Researcher: How does an antibody grip a mostly helical surface where exposed hydrophobic side chains sit among polar and charged ones? That is the problem at this site on the bromo domain of human Bromodomain-containing protein 2.

The target sequence is: RVTNQLQYLHKVVMKALWKHQFAWPFRQPVDAVKLGLPDYHKIIKQPMDMGTIKRRLENNYYWAASECMQDFNTMFTNCYIYNKPTDDIVLMAQTLEKIFLQKVASM

The starting antibody Fv is: VH: EVQLVQSGAEVKKPGASVKVSCKASGYTFTTFNVHWVRQAPGQGLEWIGGILVILDLTFYRRKFQGRVTMTADTSTSTVYMELSSLRSEDTAVYYCARLTFRRGPKSYWGQGTLVTVSS VL: DVQVTQSPSSLSASVGDRVTITCRSSESITKFYGIYMLSWYLHKPGKAPQLLIYEDSTRASGVPDRFSGSGSGTDFTLTISSLQPEDFATYYCQQSALSSSTFGQGTKVEIK

Predicted starting complex, target first:
């Protein structure tokens, strides 16, 4: 379904996050084998990434904006659960999340 | 066009402090981190620290912790580095730089600020 | 703090020579999401440093293919396959992370 809020999440929020210099680890699903993370799927039960969210937006998968916002929240939360608070990847996720929240506040 | 313009040269006595400014233009100020790097006469490049503006987080090389403070003013798109308790070995050209973490085919550097510490 | 040491500190070479500079870090540089965060810079007096190589082996925009980078773990190498007159300069490796950065002490490449 397409709504004004879902269109905003696609054309404003995702557009800004996707091209950010810190976005590249989040543009595709975590590949636990390639990255050498054998415990990743033991700890993270609901993997999520911006590539998946972007395809869902493009394919009108979402019924409401809240569903898309939950996918973003899952992605950021997975990063904070799996990694140490001082890891660079967490700083990158925090940066993207702040941009996300700032953009959503204008929705 | 991305530009980083630094404040002018300074002469200081040992024990004093110096505050160097770095005004950014040509990009959205809050989306990039800024680093400070110095080069003493006859020496190599030395990273001092950096500021991740959007999170208001600073990171300092251990050698400088306690003597350096980095701040940003989003209203003027300006980053500052203040170095206290100056010594003669702090004489150097100080650069601000926008160094990208990844996808950085270019780096952008200020013109440099000479700080001279002498009696 | 990670420390990075270059070898040699200086070298003399002629135009056309193959030049190899090594960079050794005090700790293994692990891949960050498949990428080594190690860069090489060229620096001439009176000019800002010029990025040559980033992510261990990727040439920066406009950098000739005579420059190449390689390495893993603690040991990384910059190679200039055929030295040109404009290549006489000081070269720095840089190990970077978002929250820190370290430059090597530099390697001065001089005319023989």

Modeller: The structures and binding effects here are all predictions, so experiments might disagree. H: and L: mark the heavy and light chains, each numbered sequentially, and target residues have no prefix.

At the start, CDR-L1 and CDR-H3 surround Trp24, CDR-H2 lies against Phe22 and the helix carrying Leu91, and CDR-L3 hydrogen bonds to Asp88. Each candidate is compared with the working design, the best so far.

Researcher: What does H:Leu55Asn do in CDR-H2?

Modeller: It comes out behind in the prediction. Leucine rests against Gln94, while asparagine gives that up for a hydrogen bond to Thr95. Elsewhere, H:Phe101 gains contact with Trp24 and L:Tyr33 loses it. The new bond may not repay the lost packing, since an amide must shed water to form it.

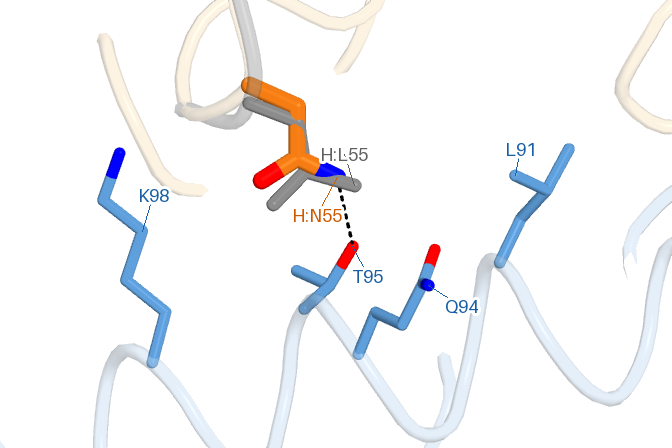
H:Leu55Asn near Gln94 and Thr95, with the old side chain gray, the new one orange and target residues blue. Only one of the repeated predictions is pictured each time, with dashes for its possible hydrogen bonds; the text follows the consensus of the predictions, so the two can differ.

Researcher: And H:Phe32Tyr, in CDR-H1?

Modeller: Predicted binding is about the same, so phenylalanine stays. Either ring lies against Gln21, and the added hydroxyl finds no evident partner on the target.

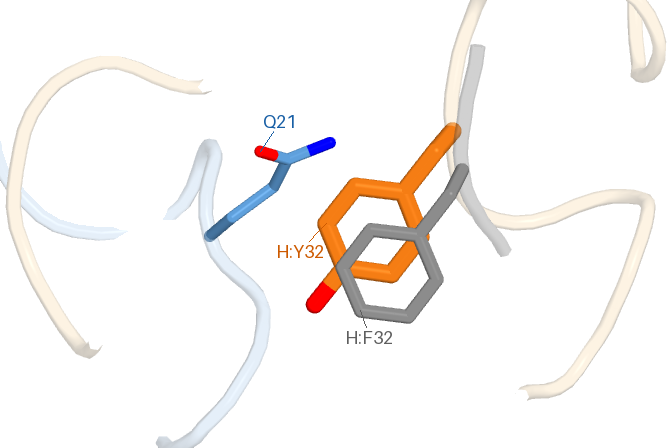
H:Phe32Tyr beside Gln21.

Researcher: How does L:Ser99Tyr fare in CDR-L3?

Modeller: It is predicted to impair binding severely. Serine hydrogen bonds to Asp88, whereas the tyrosine candidate has no reliable placement on the target. The ring may be too bulky here, but there are no dependable contacts to confirm that.

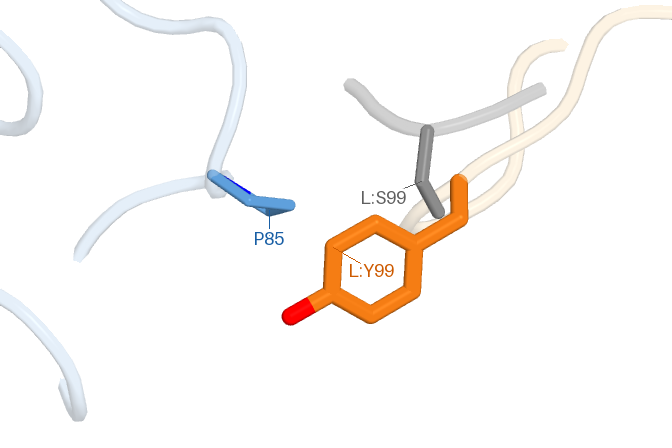
L:Ser99Tyr near Pro85, with the old binder overlaid on the new pose.

Researcher: What about L:Phe32Leu in CDR-L1?

Modeller: This candidate comes out roughly level and is not kept. Phenylalanine touches Trp24, Asp88, Ile89 and Met92, while leucine makes no lasting contact. Neighbouring L:Tyr33 leaves Trp24 and Pro25, meets Leu37 and hydrogen bonds to Asn83, which may offset the loss.

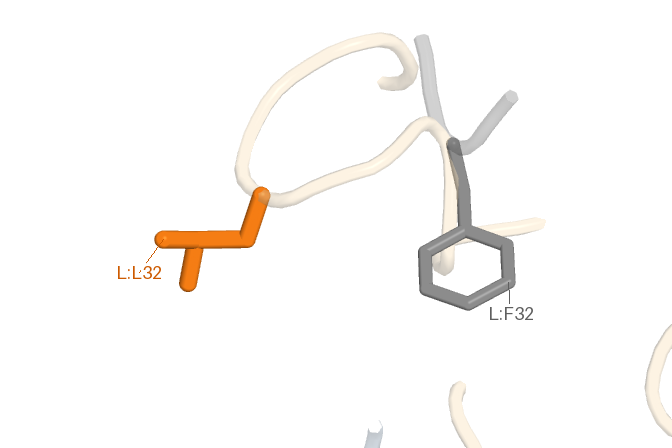
L:Phe32Leu, with the old binder overlaid on the new pose.

Researcher: Back in CDR-L3, what happens with L:Ser99Asn?

Modeller: It falls behind in the prediction. The serine's hydrogen bond to Asp88 gives way to one from asparagine to the Thr86 backbone. L:Phe32 also loses Asp88, and H:Thr31 loses its backbone hydrogen bond to Gln21. Together with the tyrosine result, this suggests the position suits a small side chain.

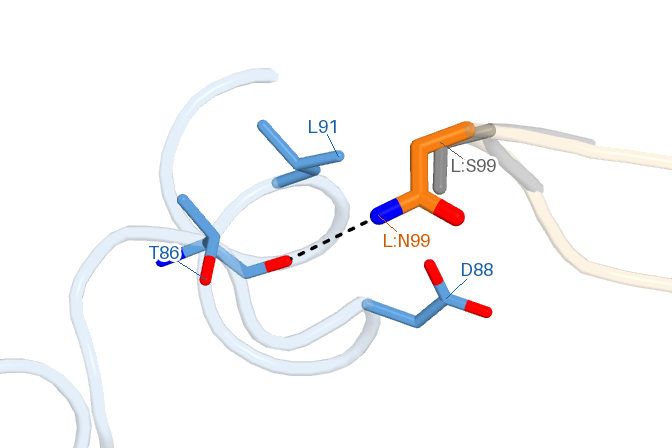
L:Ser99Asn with Thr86, Asp88 and Leu91.

Researcher: What is the effect of H:Leu57Trp in CDR-H2?

Modeller: The prediction puts it far behind. Leucine only grazes Leu91, and with tryptophan the arrangement of the complex is too uncertain to read. Perhaps a broad, rigid ring does not fit at this edge.

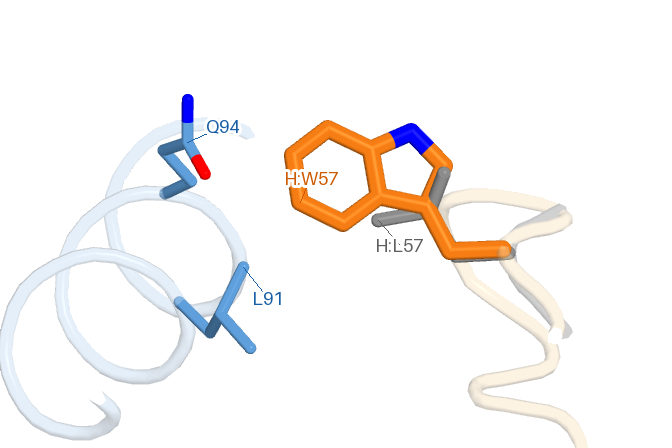
H:Leu57Trp near Leu91 and Gln94.

Researcher: And H:Phe101Gln, in CDR-H3?

Modeller: Predicted binding hardly changes, and the working design stands. Hydrophobic contact with Met92 is traded for a hydrogen bond to Gln21. Meanwhile, L:Phe32 loses Trp24, Asp88 and Ile89, while H:Arg103 reaches Trp24 and L:Tyr33 gains Leu37 and Asn83. The gains and losses appear to balance.

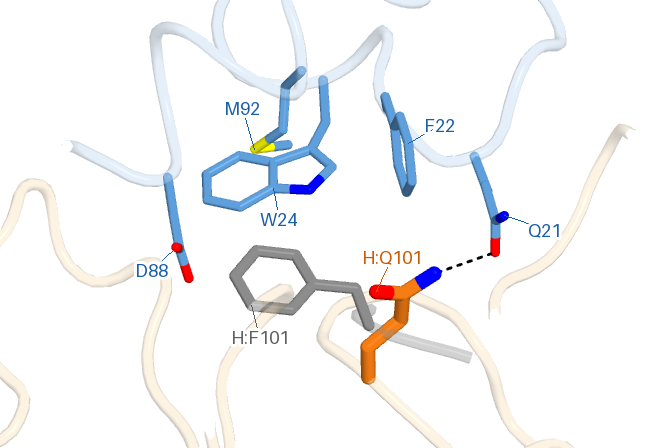
H:Phe101Gln among Gln21, Phe22, Trp24 and Met92.

Researcher: What does L:Tyr33Ile do in CDR-L1?

Modeller: It comes out about even, so tyrosine remains. Isoleucine covers the same patch of Trp24, Pro25, Leu35 and Ile89. That patch seems to accept a branched aliphatic side chain as readily as an aromatic one.

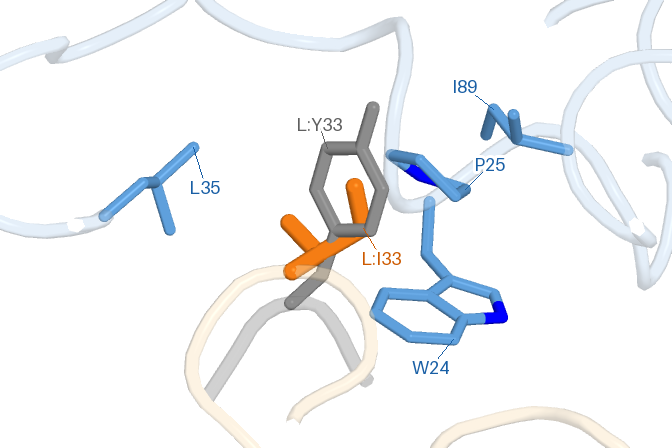
L:Tyr33Ile with Trp24, Pro25, Leu35 and Ile89.

Researcher: How about H:Leu52Val in CDR-H2?

Modeller: This replacement is predicted to impair binding. Leucine sits against Phe22, but the shorter valine loses that ring and merely brushes Thr95. L:Phe32 also moves from Trp24, Asp88 and Met92 to Val30, Leu35 and Leu37. Reaching Phe22 may help seat the whole antibody.

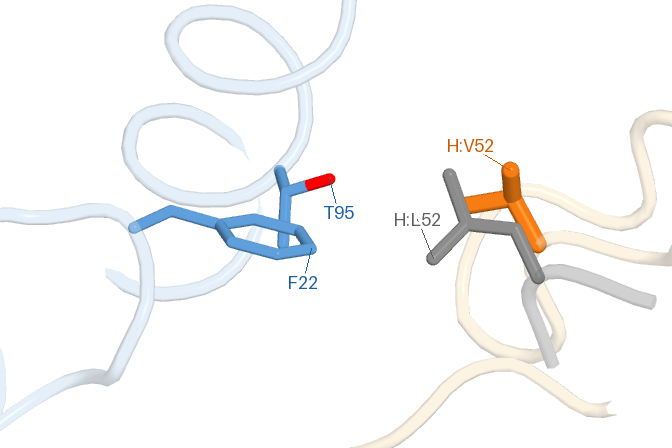
H:Leu52Val near Phe22 and Thr95.

Researcher: In the same loop, what comes of H:Leu55His?

Modeller: It is roughly a tie in the prediction, and leucine stays. Histidine keeps the Gln94 contact and hydrogen bonds to the backbone and side chain of Thr95. However, H:Ile54 loses Ile99, L:Tyr33 loses Trp24, and L:Ser99 loses its bond to Asp88. Since asparagine also bonds to Thr95, keeping Gln94 may be why histidine fares better.

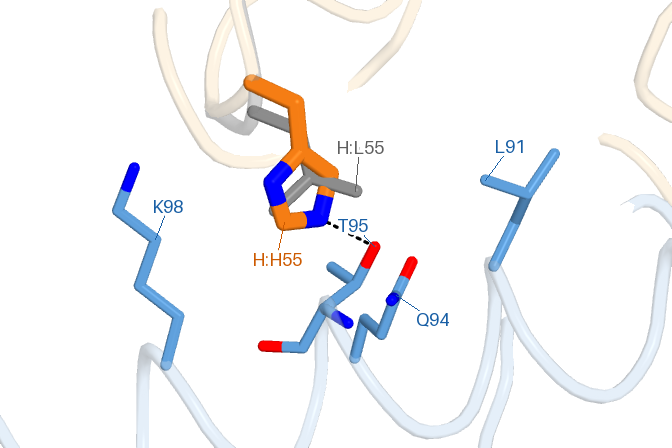
H:Leu55His with Leu91, Gln94, Thr95 and Lys98.

Researcher: What happens with H:Arg103Lys in CDR-H3?

Modeller: It comes out ahead in the prediction and becomes the working design. Both side chains put a positive charge near Arg27, so the potential repulsion remains. The visible gain is nearby, where H:Phe101 now meets Trp24. Lysine's smaller charged group may let the loop settle, though that contact also appears in candidates that do not improve.

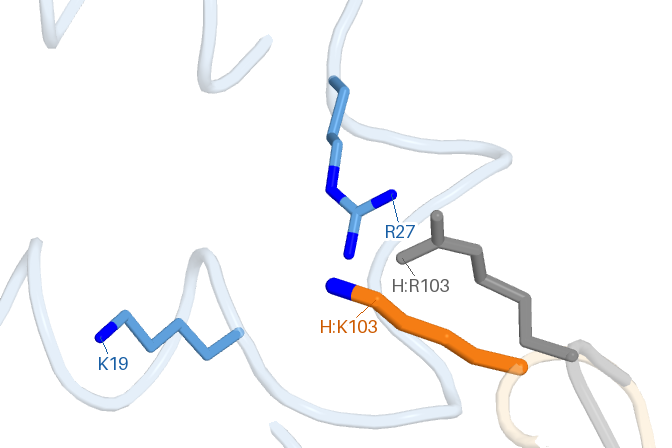
H:Arg103Lys near Lys19 and Arg27.

Researcher: And L:Ala97Ser, in CDR-L3?

Modeller: It is predicted to improve binding and is carried forward with H:Lys103. Alanine and serine both only skim Asp88, and L:Ser99 loses its hydrogen bond to that residue. A hydroxyl might suit the acidic surroundings, but the contacts do not explain the gain.

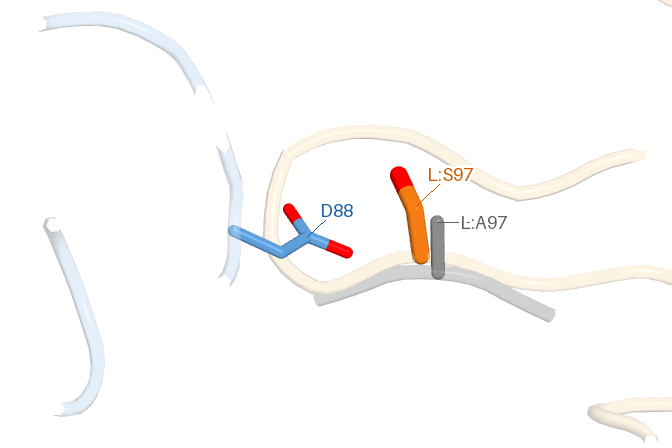
L:Ala97Ser beside Asp88.

Researcher: How does H:Leu52Trp fare in CDR-H2?

Modeller: It lands far behind the working design in the prediction. Tryptophan keeps Phe22 and adds Leu91, but H:Phe101 loses the contacts it by now makes with Phe22 and Trp24, and L:Tyr33 loses a backbone hydrogen bond to Trp24. The larger ring probably disturbs how the other loops sit. With valine also behind, leucine looks well sized for this space.

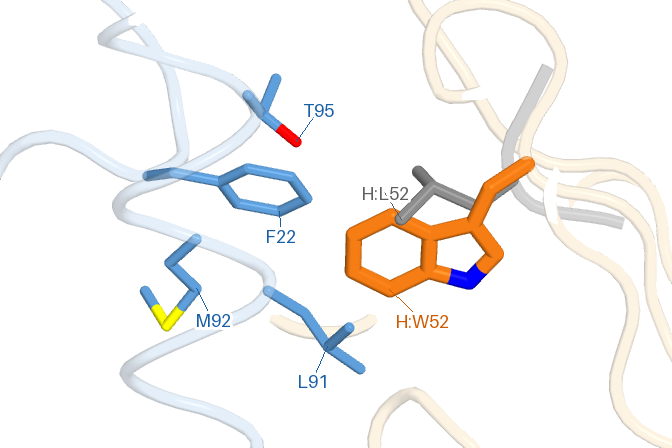
H:Leu52Trp among Phe22, Leu91, Met92 and Thr95.

Researcher: What about H:Leu57Lys, also in CDR-H2?

Modeller: The prediction puts it ahead, and it joins the working design. Where leucine scarcely reaches Leu91, lysine lies against it, and the hydrogen bond from L:Ser99 to Asp88 returns. Lysine's flexible carbon chain can plausibly cover Leu91 while its charge stays in water, a fit that rigid tryptophan may be unable to find.

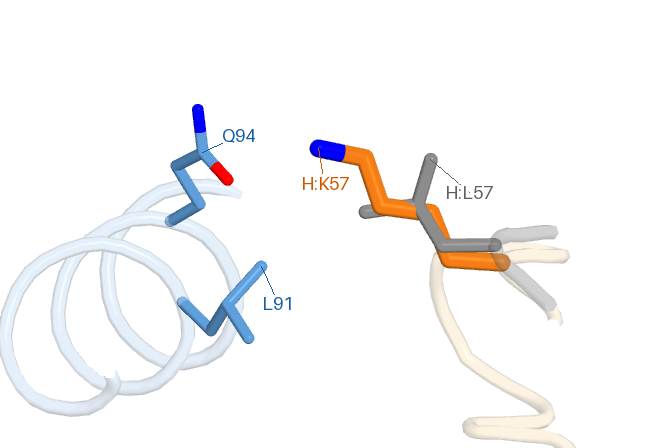
H:Leu57Lys near Leu91 and Gln94.

Researcher: Which design is best overall?

Modeller: The one with H:Leu57Lys + H:Arg103Lys + L:Ala97Ser. It comes out far ahead of the start in the prediction, with moderate confidence in the modelled interface.

Its sequence is: VH: EVQLVQSGAEVKKPGASVKVSCKASGYTFTTFNVHWVRQAPGQGLEWIGGILVILDKTFYRRKFQGRVTMTADTSTSTVYMELSSLRSEDTAVYYCARLTFRKGPKSYWGQGTLVTVSS VL: DVQVTQSPSSLSASVGDRVTITCRSSESITKFYGIYMLSWYLHKPGKAPQLLIYEDSTRASGVPDRFSGSGSGTDFTLTISSLQPEDFATYYCQQSSLSSSTFGQGTKVEIK

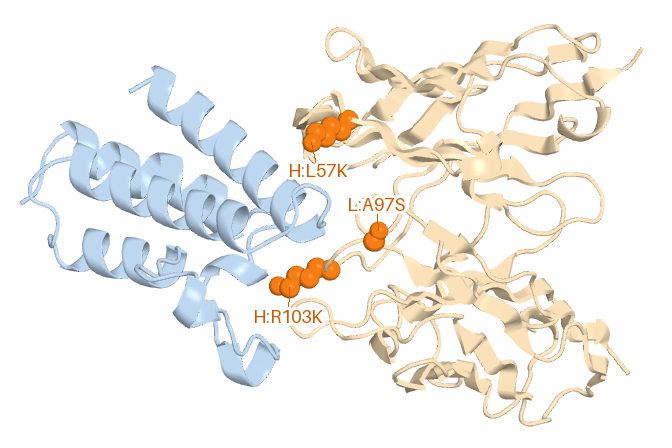
The whole complex, with the target pale blue, the binder pale orange and the side chains of H:Leu57Lys + H:Arg103Lys + L:Ala97Ser as orange spheres.

Researcher: So what does this target want from a binder?

Modeller: The predictions favor hydrophobic cover with polar anchors. H:Phe101, L:Phe32 and L:Tyr33 gather around Trp24, H:Leu52 and L:Leu98 meet Phe22, and H:Ile54 and H:Phe59 lie along the helix from Leu91 to Ile99. Hydrogen bonds reach Gln21, Asp88 and Lys98.

They favor a medium aliphatic side chain at H:52, one that packs against Gln94 at H:55, lysine at H:57 and H:103, and serine at L:97 and L:99. Small size may matter more at L:99 than the hydrogen bond, which one improved candidate lacks. There is latitude at H:32, H:101, L:32 and L:33, where the single replacements come out level.

The predictions argue against tryptophan at H:52 or H:57, valine at H:52, asparagine at H:55, and enlarging L:Ser99. The steepest predicted losses all come from putting a large aromatic ring in place of a leucine or serine.